# A minibinder for an archaeal HD domain protein: design review

The target is an HD domain protein from Archaea, and the sequence used here may represent only one domain of it.

Target sequence: MDAKTKNAILLAAKTLLTDPTHDFSHAQRVERLCIKIAKTEKSADTSILFAASYLHDIGYSRDYEMHHSLGAKMAEKILKGCSFPKEKIPAVCSCISKHRFSTAHKGETIEEKILQDADKLDSMGAIGIARCYYWTGQRKLPLQIAHAHFPEKLLKLSSLMNTKEGKKIAKERHAYMQKFLAILD

The site is mostly helical. One side runs from target Lys4 to Thr18 and offers small or nonpolar side chains, including Ala8, Leu11, Ala12 and Leu16. The other runs from Met74 to Ser83 and includes Lys77, Ile78, Gly81 and Cys82. Ser61 and Arg62 complete the surface.

Starting binder, 70 residues: MTEQEKKFFEWMYEILKGVKGIPEEGARDLFRVFLNNYFKKELGSEEDFDEETVDELFEKFKEFFKEKLK

Predicted structure:
């Protein structure tokens, strides 16, 4: 993928990621995790992962509850407006529409599986802890809401990994969160 | 407004409509980059539009945007 197309996608992400809890830095970490996981997945298309990583959360700027479906529609228009390969656009949109926190649907393609893993991994470990408390503070919620989020969701993410590399990273990040919680008590 | 301008403005509108918290300068930067990199030939230019022309087109786009919302 050429530099013009990469820069157009990056600018769109920087401009449209206006939710501070799902910002550009989150997209950057997700892209780096996608690259790391893709090293052990021969068939993964790095162009699809790049676009999906940076665009997956843009729907939050319009609607928190519908972000995955709105984000896919927004991503389609952005990618059609630049030199992104048209035949790959449906795969990017599918990655975005399926990335939500629900455990009901595992990814079907390798790119979908990698994005789901990378997104969940950014909710785990030290960064996951920091993001959890930041999210709670941004919404002016009591500290106990952040504490409850660990057993309700974050401590369950390790068992939801699709890829071998995702499982390996998740084990490490899960153990870190357990150490944090032991000290917190 | 030309048909080509309208096509680009409609595309930009569909990307930006309903987006909360976007600074005007960010919207202008996105407008400029897509205009110059992907739409300028449709608007009759072989070269990038200068900043003055981009500003002029962006002001027209902002009026288009407001009318679309009515």
């Amino acid at each position: 993928m050429d530099a013009k197309t990469k820069n157009a996608i990056l600018l769109a992400a920087k401009t449209l990621l206006t939710d501070p809890t799902h910002d550009f830095s989150h997209a950057q970490r997700v892209e780096r995790l996608c690259i790391k996981i893709a090293k052990t997945e021969k068939s993964a298309d790095t162009s699809i992962l790049f676009a999906a990583s940076y665009l997956h959360d843009i729907g939050y700027s319009r609607d928190y509850e519908m972000h995955h479906s709105l984000g896919a529609k927004m991503a389609e228009k952005i990618l059609k407006g630049c030199s992104f390969p048209k035949e790959k656009i449906p795969a990017v949109c599918s990655c975005i529409s399926k990335h939500r926190f629900s455990t009901a649907h595992k990814g079907e393609t390798i790119e979908e599986k990698i994005l789901q893993d990378a997104d969940k991994l950014d909710s785990m470990g030290a960064i996951g802890i920091a993001r959890c408390y930041y999210w709670t503070g941004q919404r002016k919620l009591p500290l106990q809401i952040a504490h409850a989020h660990f057993p309700e969701k974050l401590l369950k993410l390790s068992s939801l990994m699709n890829t071998k590399e995702g499982k390996k990273i998740a084990k490490e990040r899960h153990a870190y969160m357990q150490k944090f919680l032991a000290i917190l008590d | 407004m030309t048909e080509q301008e309208k096509k680009f403005f409609e595309w930009m509108y569909e990307i930006l409509k309903g987006v909360k918290g976007i600074p005007e300068e960010g919207a202008r930067d996105l407008f400029r980059v897509f205009l110059n990199n992907y739409f300028k030939k449709e608007l009759g230019s072989e070269e990038d539009f200068d900043e003055e022309t981009v500003d002029e087109l962006f002001e027209k786009f902002k009026e288009f945007f407001k009318e679309k919302l009515k």

The binder meets the site with its first helix (Trp11, Glu14, Ile15), a loop (Lys17 to Ile22) and its second helix (Leu30, Val33, Phe34, Asn37, Tyr38). Every binding outcome here is inferred from computed structures, and nothing has been measured. Each step is made on the best design so far and compared with it.

## Step 1: F34P and Y38D

Binding is evaluated for F34P with Y38D, a pair predicted to hurt it severely. In the binder's second helix, Phe34 and Tyr38 both rest against target Ala8, Gly81 and Cys82, and Tyr38 hydrogen-bonds to the backbone of target Lys4. The variant has no reliable bound arrangement. Proline probably disrupts the helix, while aspartate brings charge to a largely nonpolar patch, and either could be responsible. Neither is kept.

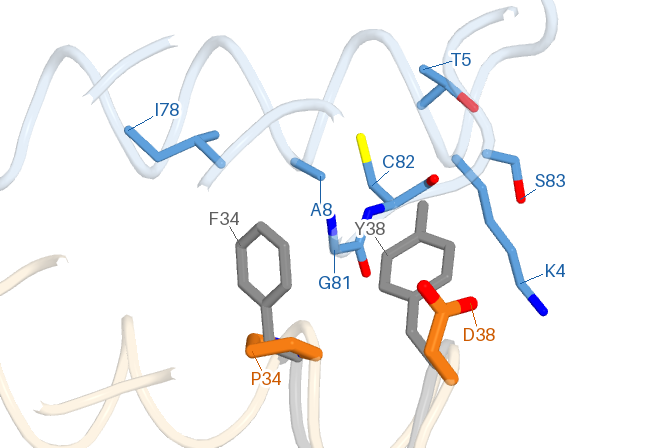
Binder F34P and Y38D on the earlier pose near target Lys4, Ala8, Gly81 and Cys82, with old side chains gray, new ones orange and target residues blue. Throughout, dashed lines are the polar contacts of just the one model drawn; some don't hold up in repeat predictions, and the text doesn't count them.

## Step 2: E14R

Predicted affinity for E14R is badly compromised. Binder Glu14 lies against target Lys77, and its backbone hydrogen-bonds to target Arg62. With arginine there, the binder cannot be placed with confidence. A positive charge replacing a negative one beside two basic residues is the likely cause, and Glu14 stays.

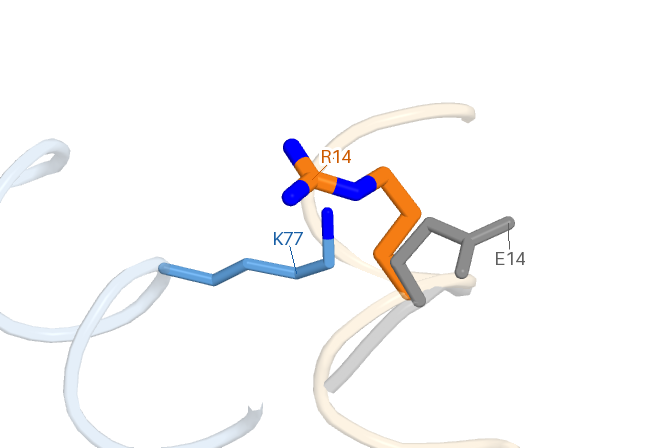
Binder E14R overlaid on the earlier pose beside target Lys77.

## Step 3: G21S

Binding-wise, the G21S variant is predicted to be impaired. This binder loop position only grazes target Thr18 with either residue, but contacts shift elsewhere. Binder Trp11 loses its hydrogen bond to the target Lys77 backbone, binder Ile15 trades target Leu16 for Lys77, and binder Phe34 trades target Ala8 for Ile78. The loop may need a backbone shape that glycine adopts more easily, so Gly21 is retained.

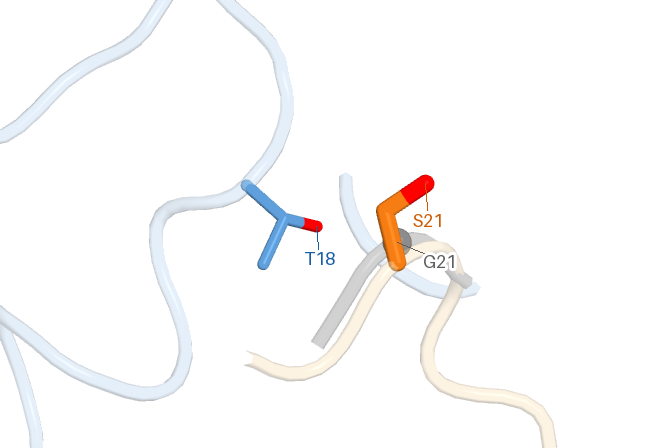
Binder G21S beside target Thr18.

## Step 4: E14K and G26A

Together, E14K and G26A are predicted to hurt binding greatly. Binder Lys14 keeps the backbone bond to target Arg62 and the contact with Lys77. In the second helix, Ala26 skims target Thr15 just as glycine does. The contacts do not explain the loss, although repulsion from target Lys77 would agree with step 2. Both substitutions are dropped.

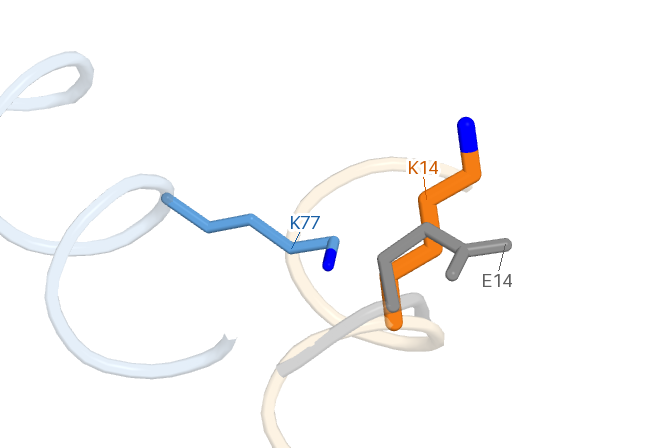
Binder E14K beside target Lys77.

## Step 5: E14W, K20Q and I22L

Modelled affinity for E14W, K20Q and I22L together is severely compromised. Beforehand, the backbone of binder Lys20 bonds to target Thr18 and Ser61, and binder Ile22 leans on target Thr15. Afterward, no dependable pose emerges. Replacing the acid beside target Lys77 with a bulky ring is a plausible cause, but the two loop changes may also contribute. None is carried forward.

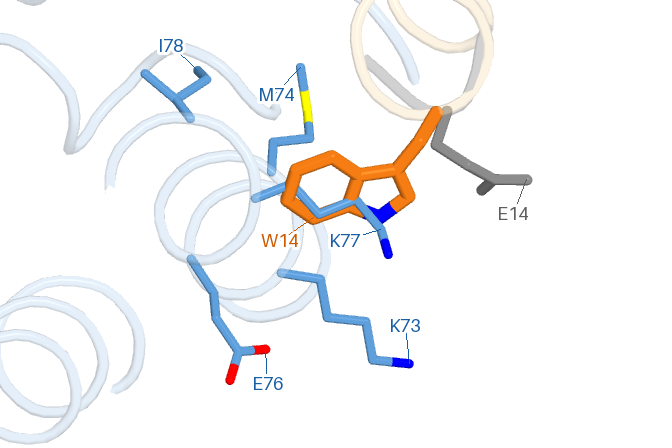
Binder E14W on the earlier pose near target Met74, Lys77 and Ile78.

## Step 6: G26Q and Y38W

The variant carrying G26Q and Y38W has impaired predicted binding. Binder Gln26 only brushes target Lys14 and Thr15. Trp38 makes no lasting contact, giving up tyrosine's packing and its bond to the target Lys4 backbone. The backbone bond between binder Lys20 and target Ser61 also disappears. The larger ring may fit poorly here, though its effect is not isolated. The starting design remains the best so far.

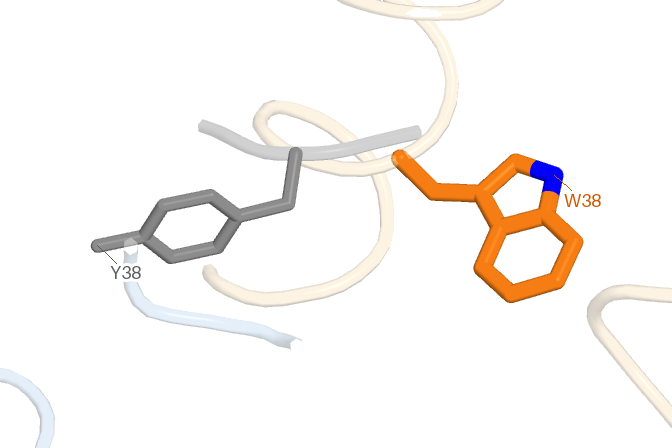
Binder Y38W, with the old binder laid onto the new pose and no target residue close enough to draw.

## Step 7: W11Y and Y38V

Binding is evaluated for W11Y with Y38V, which are expected to hurt it sharply. Binder Tyr11 hydrogen-bonds to the backbones of target Lys77 and Gly81, but lacks tryptophan's packing against Lys77. Binder Val38 reaches only target Gly81, losing Lys4, Ala8 and Cys82. The added hydrogen bond apparently cannot make up for the smaller side chains, and both substitutions are discarded.

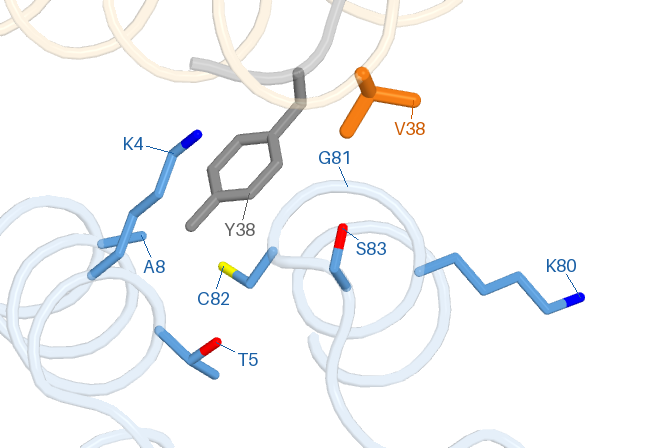
Binder Y38V near target Lys4, Ala8, Gly81 and Cys82.

## Step 8: E14D, L16V and D48N

Predicted affinity for E14D, L16V and D48N together is improved. Binder Asp14 keeps the backbone bond to target Arg62 and adds a salt bridge to Lys77. Binder Val16, like the leucine it replaces, hardly meets target Leu16 and Arg62, and binder loop position 48 has no steady contact either way. Target Leu16 now lies against binder Ile22 and Leu30 instead of Ile15, while binder Trp11 loses its hydrogen bond.

The shorter acid may present its charge better to target Lys77, but the three effects cannot be separated. All three substitutions enter the best design so far.

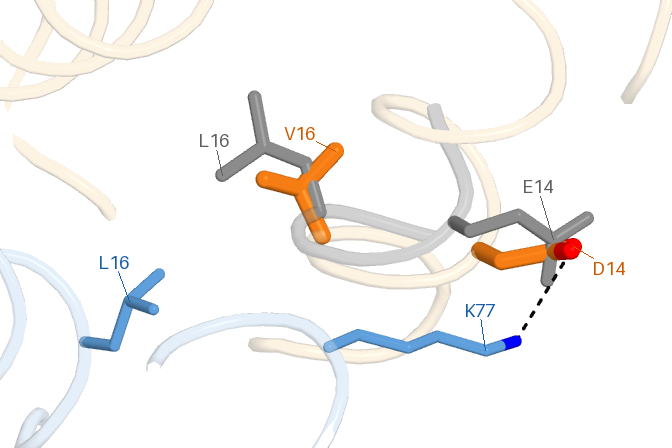
Binder E14D and L16V with target Leu16 and Lys77.

## Step 9: W11D

Binding-wise, the W11D variant is heavily impaired in the prediction. Binder Trp11 covers target Gly81, whereas Asp11 leaves that contact and forms a salt bridge with target Lys77. Glycine exposes a flat stretch of backbone that suits a broad ring, and another ion pair seems a poor exchange for covering it. Trp11 stays.

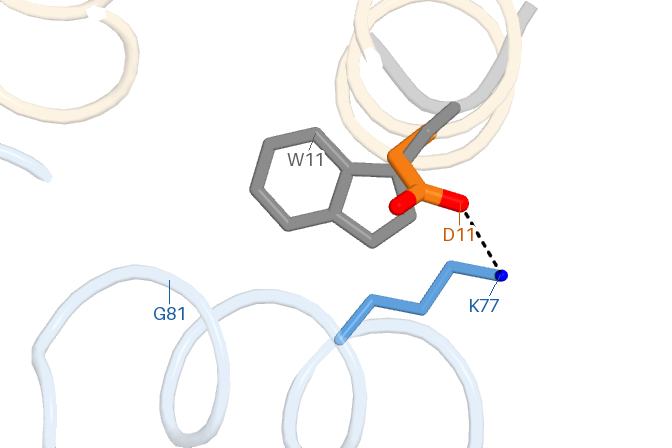
Binder W11D with target Lys77 and Gly81.

## Step 10: D14M and F34Y

Combining D14M with F34Y is predicted to hurt binding greatly. The variant has no trustworthy pose. Methionine cannot form the salt bridge between binder Asp14 and target Lys77, and tyrosine adds a hydroxyl where binder Phe34 sits against target Ile78, Gly81 and Cys82. Either the lost charge or a buried polar group could account for the result. Neither substitution is kept.

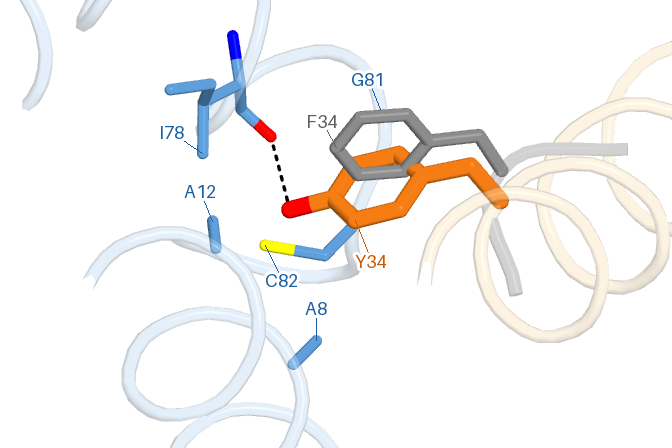
Binder F34Y among target Ala8, Ala12, Ile78, Gly81 and Cys82.

## Step 11: K17Q, G21K and D29A

Computed affinity for K17Q, G21K and D29A together is compromised. Binder Gln17 keeps the backbone bond to target Arg62, Lys21 stays at the fringe of target Thr18, and Ala29 in the second helix still meets target Leu11. These unchanged contacts offer no explanation, though losing the loop glycine echoes step 3. All three are dropped.

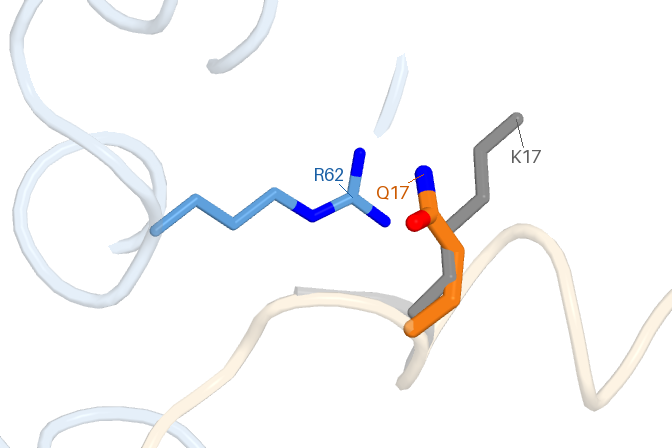
Binder K17Q beside target Arg62.

## Step 12: K20D and N37F

The variant with K20D and N37F is strongly impaired in predicted binding. In the best design so far, binder Lys20 bonds through its backbone to target Thr18, and binder Asn37 bonds to the backbone of target Gly81. The variant cannot be positioned reliably. A phenylalanine side chain cannot supply asparagine's hydrogen bond, and the charge reversal may disturb the loop. Both are left behind.

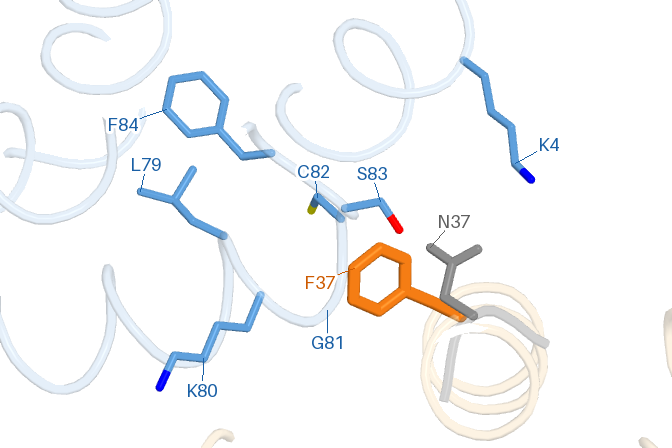
Binder N37F on the earlier pose near target Lys4, Gly81, Cys82 and Ser83.

## Step 13: K17V

Binding is evaluated for K17V, which is predicted to help it. This binder loop position bonds to target Arg62 through its backbone both before and after. The salt bridge from binder Asp14 to target Lys77 is absent in this model, so the contacts do not account for the gain. Valine may stiffen the loop or relieve repulsion near target Arg62. Glutamine also removes that charge in step 11, where the accompanying substitutions could mask a benefit. Val17 is carried forward.

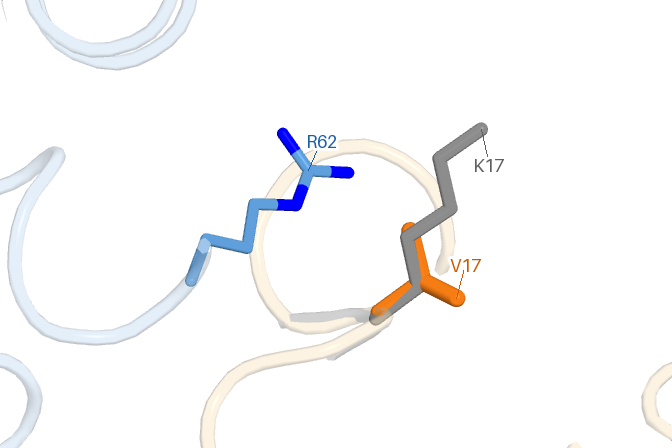
Binder K17V beside target Arg62.

## Step 14: G26L and K41R

Predicted affinity for G26L with K41R is improved. Binder Leu26 packs against target Lys14 and Thr15, replacing glycine's backbone bond to Thr15. Farther along the second helix, Arg41 hydrogen-bonds to the backbone of target Lys80, where lysine has no steady partner. Binder Asn37 gains a bond to target Ser83, while binder Ile15 loses contact with target Ile78.

Both substitutions plausibly extend the helix's hold, and neither can be credited alone. Leucine provides packing that alanine and glutamine at position 26 do not in earlier steps. Both are kept.

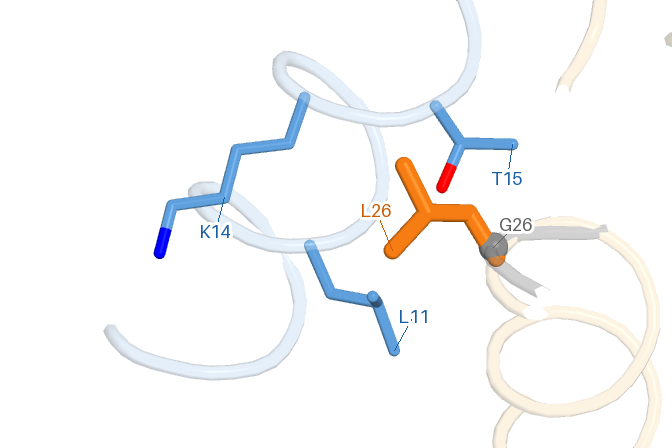
Binder G26L with target Leu11, Lys14 and Thr15.

## Step 15: N37V

Binding-wise, the N37V variant is predicted to be severely impaired. Binder Asn37 hydrogen-bonds to target Ser83 and the Gly81 backbone, and with valine no convincing complex is modelled. Valine has no polar side-chain group and is also a poor helix former. This single substitution suggests that the amide matters, consistent with the loss involving phenylalanine in step 12. Asn37 stays.

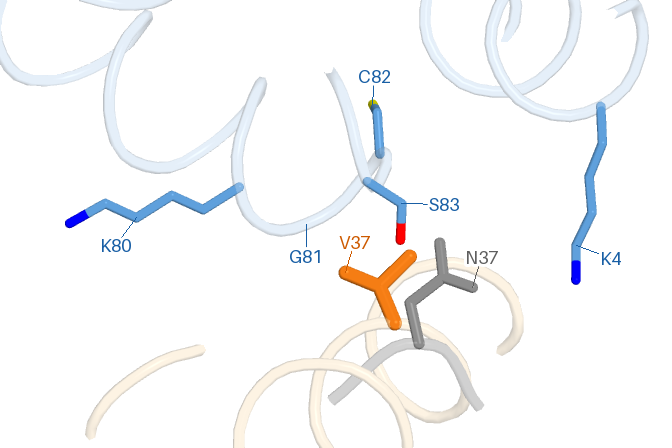
Binder N37V on the earlier pose near target Lys80, Gly81 and Ser83.

## Step 16: I22Q

Expected affinity for I22Q is greatly compromised. Binder Ile22 now makes only glancing contact with target Thr15, Leu16 and Thr18, yet glutamine leaves the binder without a reliable pose. Such light contacts do not explain so large a loss. Isoleucine may support the loop's shape or shield the nonpolar surface nearby. The substitution is dropped.

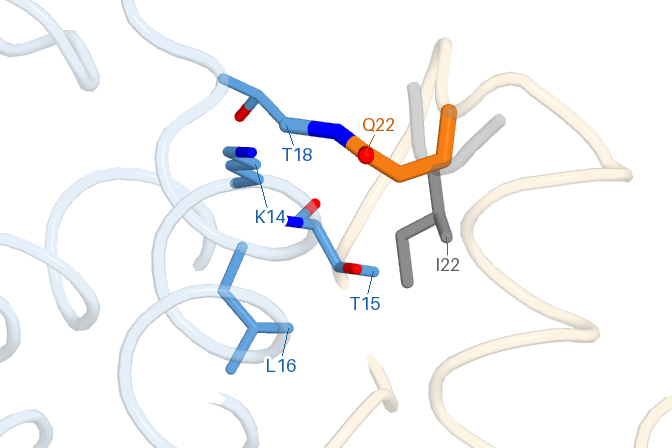
Binder I22Q near target Lys14, Thr15, Leu16 and Thr18.

## The resulting design

The best design overall comes from step 14 and carries E14D, L16V, K17V, G26L, K41R and D48N. Its predicted binding is far better than that of the start. Its interface is modelled with confidence and again includes the salt bridge from binder Asp14 to target Lys77.

Final sequence: MTEQEKKFFEWMYDIVVGVKGIPEELARDLFRVFLNNYFKRELGSEENFDEETVDELFEKFKEFFKEKLK

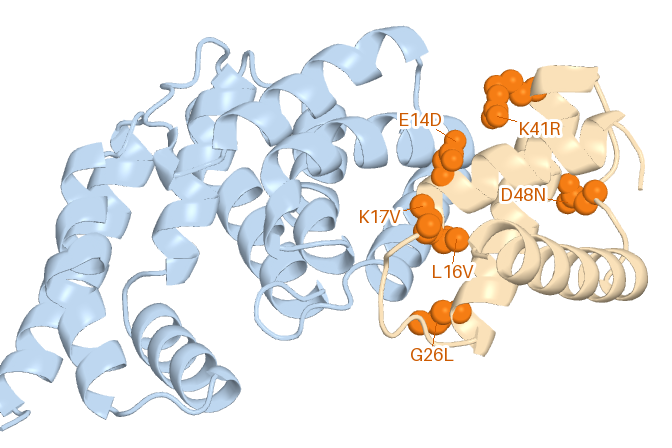
The whole final complex, with the target pale blue, the binder pale orange and side chains that differ from the start as orange spheres.

## What this target wants from a binder

On the binder's first helix, the predictions favor tryptophan at position 11 over target Gly81 and an acid at 14 beside target Lys77, with aspartate in the best design. Every variant without that acid fares far worse, although only arginine is tested alone.

The binder's loop holds target Thr18, Ser61 and Arg62 through backbone bonds at positions 17 and 20, supported by packing from Val19. Here the predictions favor valine over lysine at 17, glycine at 21 and isoleucine at 22, so a side chain with little target contact is not necessarily free to change.

On the second helix, they favor nonpolar packing: binder Leu26 against target Lys14 and Thr15, Leu30 against target Leu11, Ala12, Thr15 and Leu16, and Phe34 against target Ile78, Gly81 and Cys82. Beyond these, binder Asn37 and Arg41 supply hydrogen bonds to the target stretch from Lys80 to Ser83. Binder Tyr38 is not among the final contacts, but every variant replacing it fares worse, always alongside another substitution.

The predictions argue against a positive charge at binder position 14, a small acid at 11, glutamine at 22 and nonpolar residues at 37. With less certainty, they also disfavor proline or tyrosine at 34.